Student: A phenylalanine lies among arginines at this site on the target, the ribonuclease P protein component from Chloroflexota. The binder is a 64-residue minibinder with two helices.

The target sequence is: MERHKKRQLRQEALAAGPRGFNMISLRNRADFERVRRTGRSWTHPFAVLVAGANNLPHSRFGFVASRQVGNAVVRNRSKRVLRAAVRATITQVPAGWDVILIARNGLRQRGLAEALVALRHLLRAAALRQPSAAAGA

The starting binder is: SIEEILAAMKKELDKVLDLILKYAGPSVDPNVGPGERRRARRRLEDALDEYFKILDAYEALKAQ

Computed backbone of the complex, before any changes:
Amino acid sequence: MERHKKRQLRQEALAAGPRGFNMISLRNRADFERVRRTGRSWTHPFAVLVAGANNLPHSRFGFVASRQVGNAVVRNRSKRVLRAAVRATITQVPAGWDVILIARNGLRQRGLAEALVALRHLLRAAALRQPSAAAGA
Amino acid sequence: SIEEILAAMKKELDKVLDLILKYAGPSVDPNVGPGERRRARRRLEDALDEYFKILDAYEALKAQ
């Protein structure tokens, strides 16, 4: 029995996610540059939300953590908590936006429930609307 | 005036956020060489420190 196949099948299952709600990531310099040129920001004690329109039929997400949050383990946990909060609210984010979430010290030692409250407040404050170009779906 | 100080802080926050966004991409981009990625990571960390230092001060003053 090959351990490599078992690991690969597990990784593929985790990556699949729920149908119609897969979260797409910002991956490269050009993606972040687009947000840089056109983005606006909103703040909460747990996180900062930066968003810019992307002209795609979907939204994409990036996650950053400040050194204030803690060491590498704590920072990676904080990014995972924000990522989970986005997955839980993905249907509340209109298509057509590149969104960056930056973890703040206030998120330290907090869990998904607190991150969800913060994210809902940030999305409400941002009041993002689906751009006409993205409405093609 | 307090309003002039807050406006200046907001302008500075925008400048530092620009640096965060400038360096965030290269710090995670797999197609960027490891030396450039390391430098971008360092600059990103410095920009984040500065951003939140100013943001904390801005929020404290605004709450007065």
């Amino acid at each position: 029995m090959e351990r490599h196949k078992k690991r690969q099948l597990r990784q593929e299952a985790l990556a699949a996610g729920p149908r119609g709600f897969n979260m797409i990531s910002l991956r490269n310099r050009a993606d972040f540059e687009r947000v840089r040129r056109t983005g606006r920001s909103w703040t909460h004690p747990f996180a900062v939300l930066v968003a810019g329109a992307n002209n795609l039929p979907h939204s994409r997400f990036g996650f950053v953590a400040s050194r204030q949050v803690g060491n590498a383990v704590v920072r990676n946990r904080s990014k995972r908590v924000l990522r989970a909060a986005v997955r839980a609210t993905i249907t509340q984010v209109p298509a057509g936006w590149d969104v960056i979430l930056i973890a703040r010290n206030g998120l330290r030692q907090r869990g998904l429930a607190e991150a969800l409250v913060a994210l809902r407040h940030l999305l409400r404050a941002a009041a993002l609307r689906q751009p006409s170009a993205a409405a093609g779906a | 005036s307090i309003e002039e100080i807050l406006a200046a802080m907001k302008k500075e926050l925008d400048k530092v956020l620009d640096l965060i966004l400038k360096y965030a991409g290269p710090s995670v981009d797999p197609n960027v060489g490891p030396g450039e990625r390391r430098r971008a990571r360092r600059r990103l960390e410095d920009a984040l420190d500065e951003y939140f230092k100013i943001l904390d001060a801005y929020e404290a003053l605004k709450a007065q």

How are replacements judged?

Tutor: Each round is compared with the incumbent, the best design so far. All structures and outcomes are computed rather than measured.

Student: What do L21F and E59L do? Binder L21 rests against target V35, R36 and V50, while E59 forms a salt bridge with target R104.

Tutor: The pair is far inferior by the score, and no reliable pose emerges. Crowding by the ring or loss of the charge pair could be responsible.

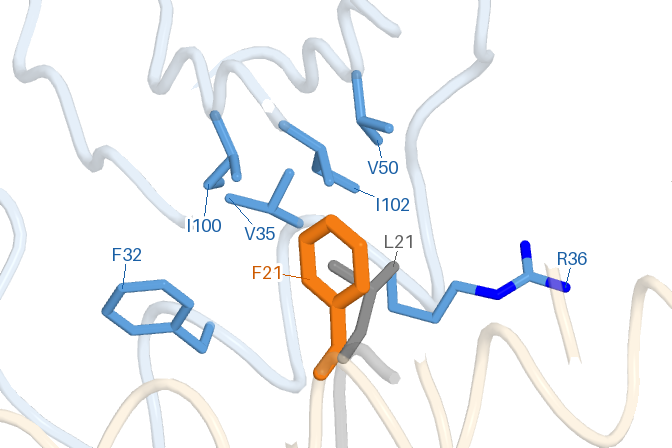
L21F is shown near target V35, R36 and V50, with the old side chain gray, the new orange and the target blue. Throughout, dashed lines are the polar contacts of just the one model drawn; the text follows the consensus of the predictions, so the two can differ.

Student: And G25K with D49G? G25 grazes target N28, R29 and F32, and D49 pairs with target R67.

Tutor: They come out far behind in the prediction, with the binder's placement uncertain. Adding a positive charge and removing an acid probably suits these arginines poorly.

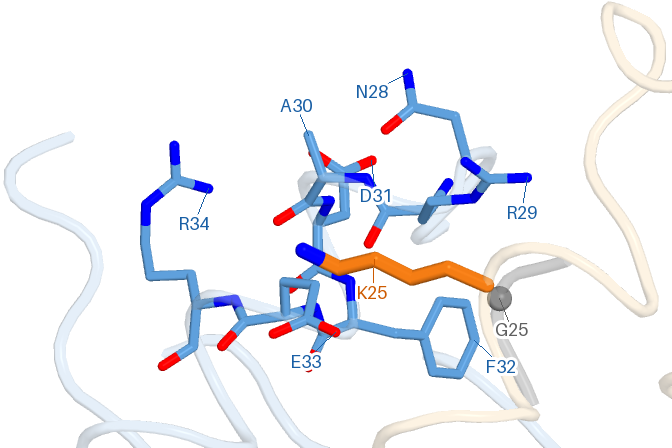
G25K is overlaid on the earlier pose beside target N28, R29 and F32.

Student: What about E59A alone, at that bridge to target R104?

Tutor: It is inferior by the score. Alanine makes no lasting contact, and although binder L44 now meets target V64, the bridge seems worth more.

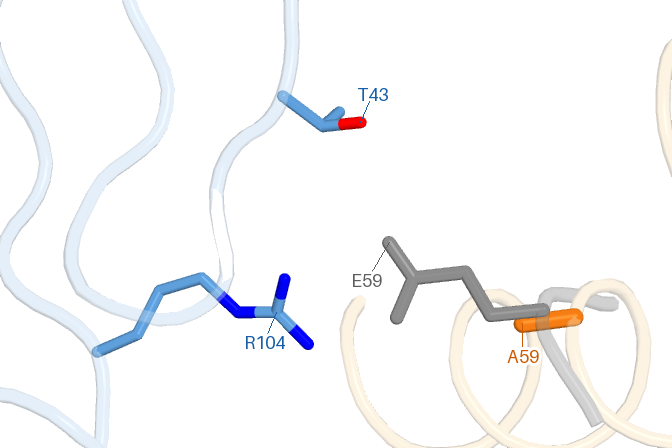
E59A appears beside target T43 and R104.

Student: Next are L48A and F52Y, on the second helix. L48 touches target V64 and S66, and F52 touches target V48, S66, I102 and R104.

Tutor: This round falls far behind in the prediction and yields no trustworthy pose. A smaller side chain and an added hydroxyl may both disturb nonpolar packing.

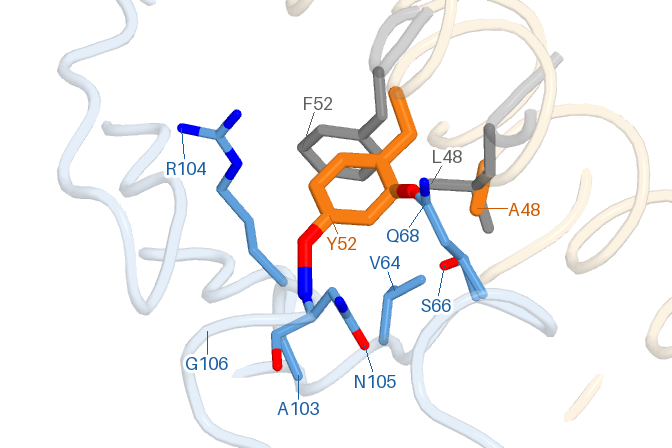
F52Y and L48A are drawn with target V64, S66 and R104.

Student: How about L17M, P26I and V28M? L17 touches target V50, P26 touches target R29, and V28 only brushes target R27 and F32.

Tutor: They come out ahead in the prediction and enter the incumbent. M17 reaches target I102 as well as V50, I26 stays on target R29, and M28 settles against target F32, though binder L21 leaves V50. Longer nonpolar side chains may fill gaps, but no single replacement can be credited.

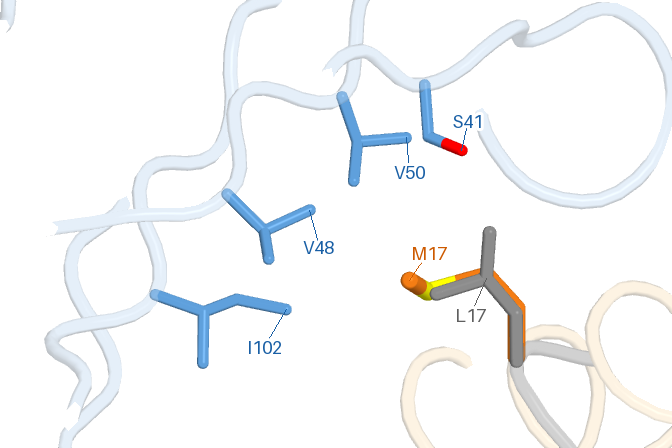
L17M faces target V50 and I102.

Student: Now M17L, G25F and E45D? M17 touches target V50 and I102, G25 skims target F32, and E45 lies along target R67, hydrogen-bonding to its backbone.

Tutor: By the score, this is far inferior. F25 reaches target I24, F32, V35 and I100, but binder A24, I26 and M28 lose their contacts, as though the ring pushes them away. L17 also loses target I102, and D45 the hydrogen bond.

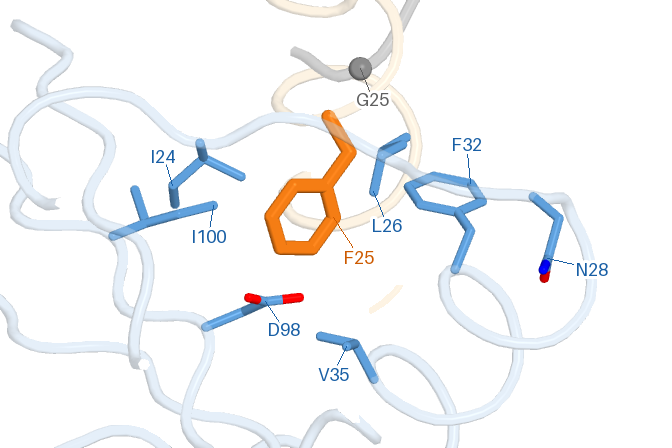
G25F sits among target I24, F32, V35 and I100.

Student: What of D29N and D46Y? D29, in the loop, touches target N28 and bonds to the backbone of target R29. D46 pairs with target R67.

Tutor: The prediction puts them far behind, without a dependable pose. Losing two acids beside so positive a surface is a plausible cause.

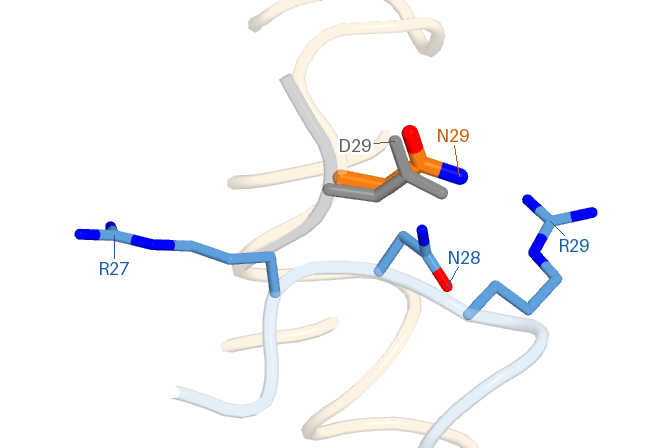
D29N is overlaid on the earlier pose near target R27, N28 and R29.

Student: And D18S, where the aspartate leans on target R36?

Tutor: It is superior by the score and is kept. S18 hydrogen-bonds to R36 through both side chain and backbone, suggesting that a small polar residue fits here better than an acid.

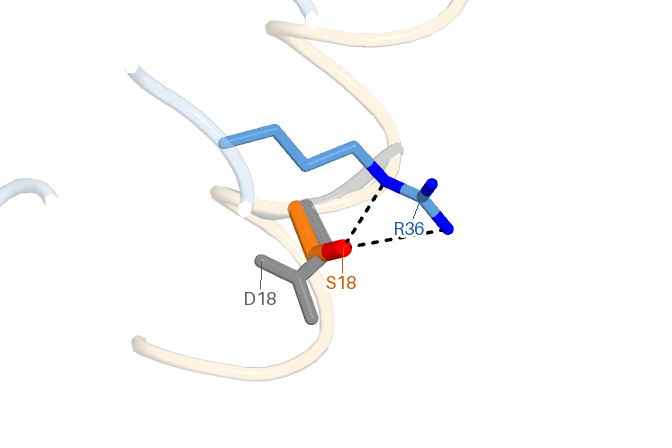
D18S is shown with target R36.

Student: What happens with G25Q and I26D? G25 lies close to target N28, R29 and F32, and I26 rests on that same arginine.

Tutor: They come out far behind in the prediction, with no clear placement. Glutamine may lack room, as lysine and phenylalanine may have, though I26D could contribute.

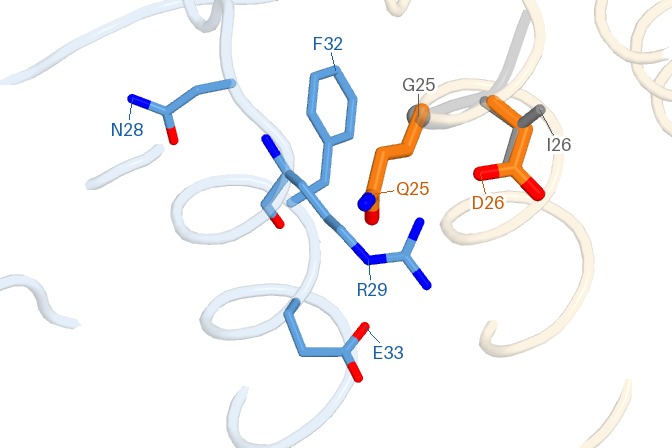
G25Q and I26D appear near target N28, R29 and F32.

Student: Then L21Q, I26L and E59M? L21 touches target V35 and R36, I26 touches target R29, and E59 bridges to target R104.

Tutor: The variant is far inferior by the score. It sits differently, with Q21 against target A113 and neither L26 nor M59 holding a contact. Losing a nonpolar anchor and a salt bridge may unseat it.

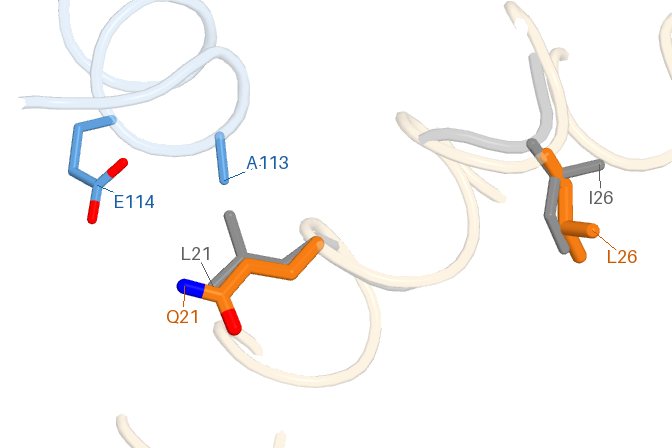
L21Q and I26L are shown with target A113 and E114, the old binder overlaid on the new pose.

Student: How do M28R and I54T fare? M28 lies against target F32, while I54 has no regular partner on the target.

Tutor: They come out far behind in the prediction. R28 still touches F32, but binder D29 loses target N28 and R29. The added positive charge may disturb the loop, or threonine may weaken its helix.

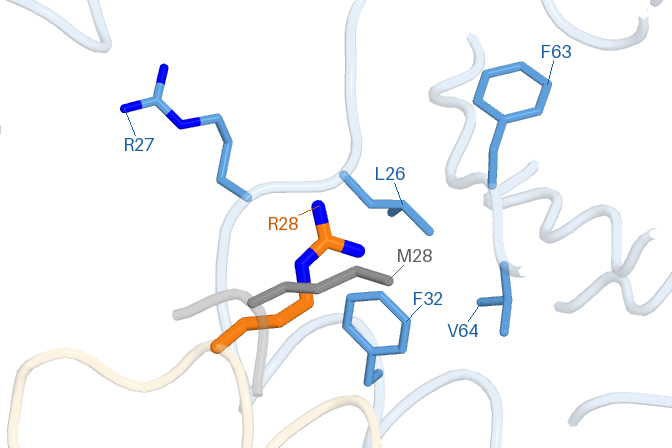
M28R is drawn with target R27, F32 and F63.

Student: What about I26D, E45S and L48Y? I26 contacts target R29, E45 target R67, and L48 target V64 and S66.

Tutor: They are far inferior by the score, despite new contacts. D26 bridges to target R29, S45 bonds to target Q68, and Y48 to the backbone of target A103. Binder D29 again loses its hold, and S18 its backbone bond, which may outweigh those gains.

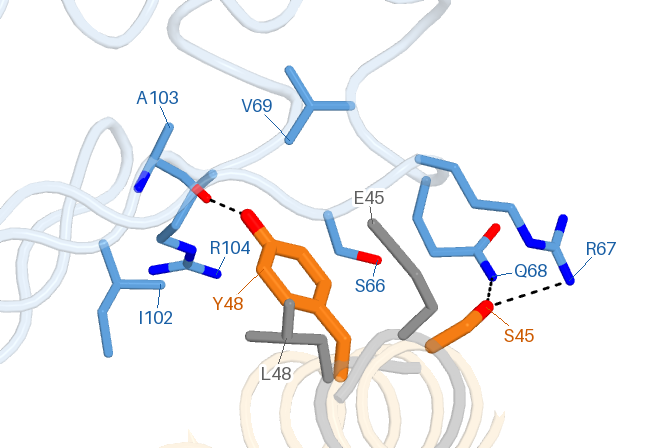
L48Y and E45S lie near target S66, R67, Q68 and A103.

Student: And F52D alone? The ring covers target V48, I102 and R104.

Tutor: It lands far behind in the prediction. D52 bonds to target S66 and bridges to R104, while binder D29 trades its usual contacts for a bridge to target R29. Polar links apparently cannot replace the ring's packing.

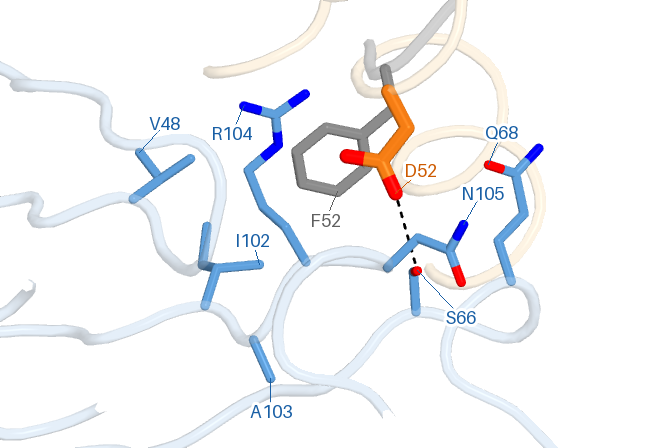
F52D is shown among target V48, S66, I102 and R104.

Student: What do M17L and I20V give? M17 touches target V50 and I102, and I20 hardly reaches the latter.

Tutor: The pair is superior by the score and joins the incumbent. L17 keeps only V50, V20 remains marginal, and binder L21 gains target I100. The helix may sit more snugly, but the contacts explain little.

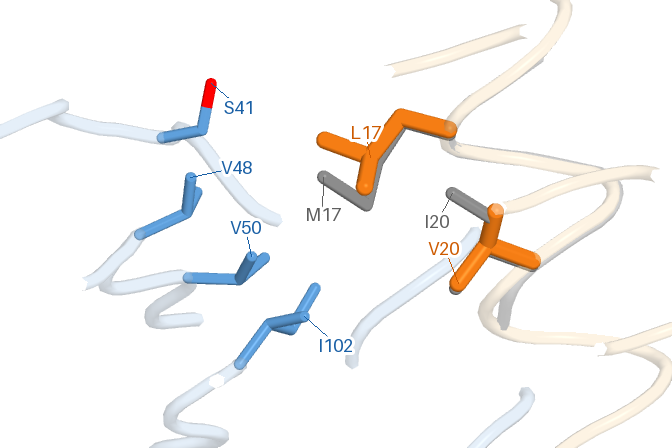
M17L and I20V face target V50 and I102.

Student: Suppose G25F, E45D and F52D come together. G25 grazes target F32, E45 bonds to target R67, and F52 covers target V48, S66, I102 and R104.

Tutor: That combination is far inferior by the score and has no convincing pose. F52D was costly alone, and the others evidently fail to rescue it.

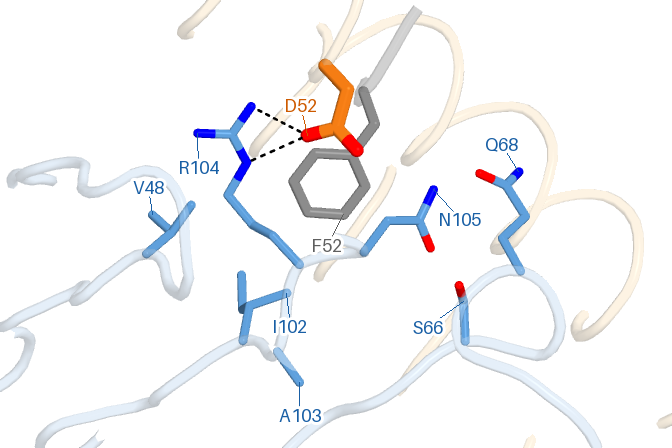
F52D appears with target V48, I102 and R104.

Student: And V16S, M28R and D46E? V16 has no stable target contact, M28 touches target F32, and D46 pairs with target R67.

Tutor: In the prediction they come out far behind. R28 keeps F32 and bonds to the backbone of target F63, but E46 loses the bridge and binder F52 slips off target V48. Keeping an acid's charge may not suffice when its length changes.

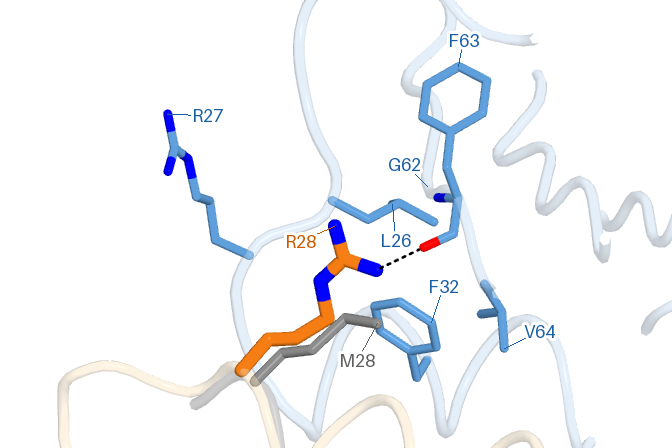
M28R sits beside target F32 and F63.

Student: What about I2K, where the isoleucine makes no consistent target contact?

Tutor: It is about level by the score, so the incumbent stays. Binder L44 picks up target V64, but K2 remains away from the interface, which probably explains the indifference.

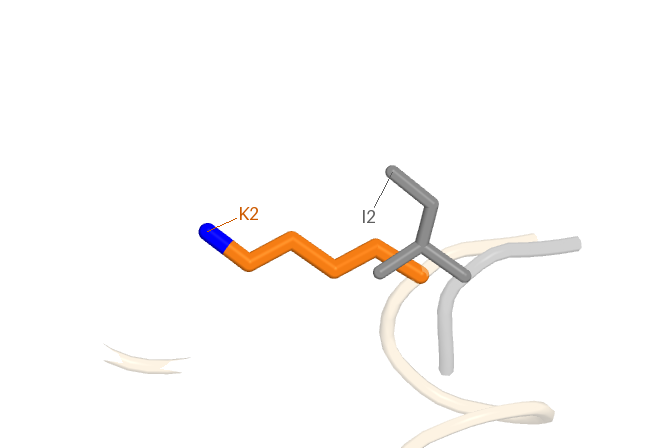
I2K is shown with no target residue near enough to draw.

Student: Which design is best overall?

Tutor: The one carrying D18S, I20V, P26I and V28M, with leucine restored at 17. It comes out far ahead of the start in the prediction, with a confidently modelled interface.

Its sequence is: SIEEILAAMKKELDKVLSLVLKYAGISMDPNVGPGERRRARRRLEDALDEYFKILDAYEALKAQ

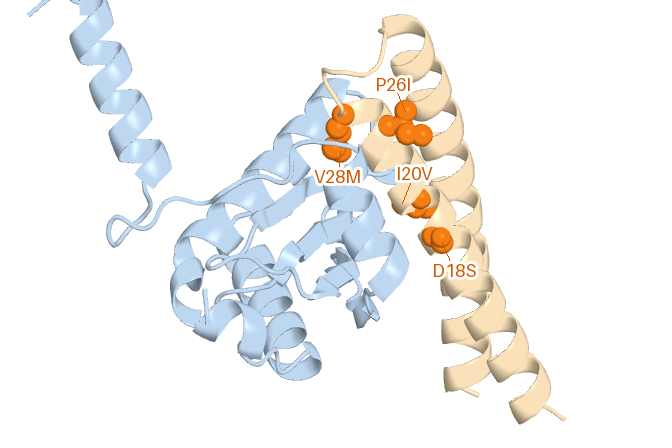
The final complex shows the target in pale blue and the binder in pale orange, with side chains changed from the start as orange spheres.

Student: So what does this target want from a binder?

Tutor: The predictions favor a nonpolar center edged with acids. Binder L17 and L21 cover target V50, V35 and I100, binder A24 and M28 meet target F32, and binder I26 rests on target R29. On the second helix, F52 covers target V48 and I102, with binder L48 against target S66.

Around them, binder E36 pairs with target R29, binder E45, D46 and D49 engage target R67, and binder D56 and E59 pair with target R104. Binder D29 holds the backbone of target R29, while target R36 prefers serine to aspartate at binder position 18.

Single replacements give the clearest support for S18, F52 and E59. Combined ones argue more tentatively against enlarging G25, putting arginine at 28 or removing acids, and against gaining new contacts at the expense of the loop's hold.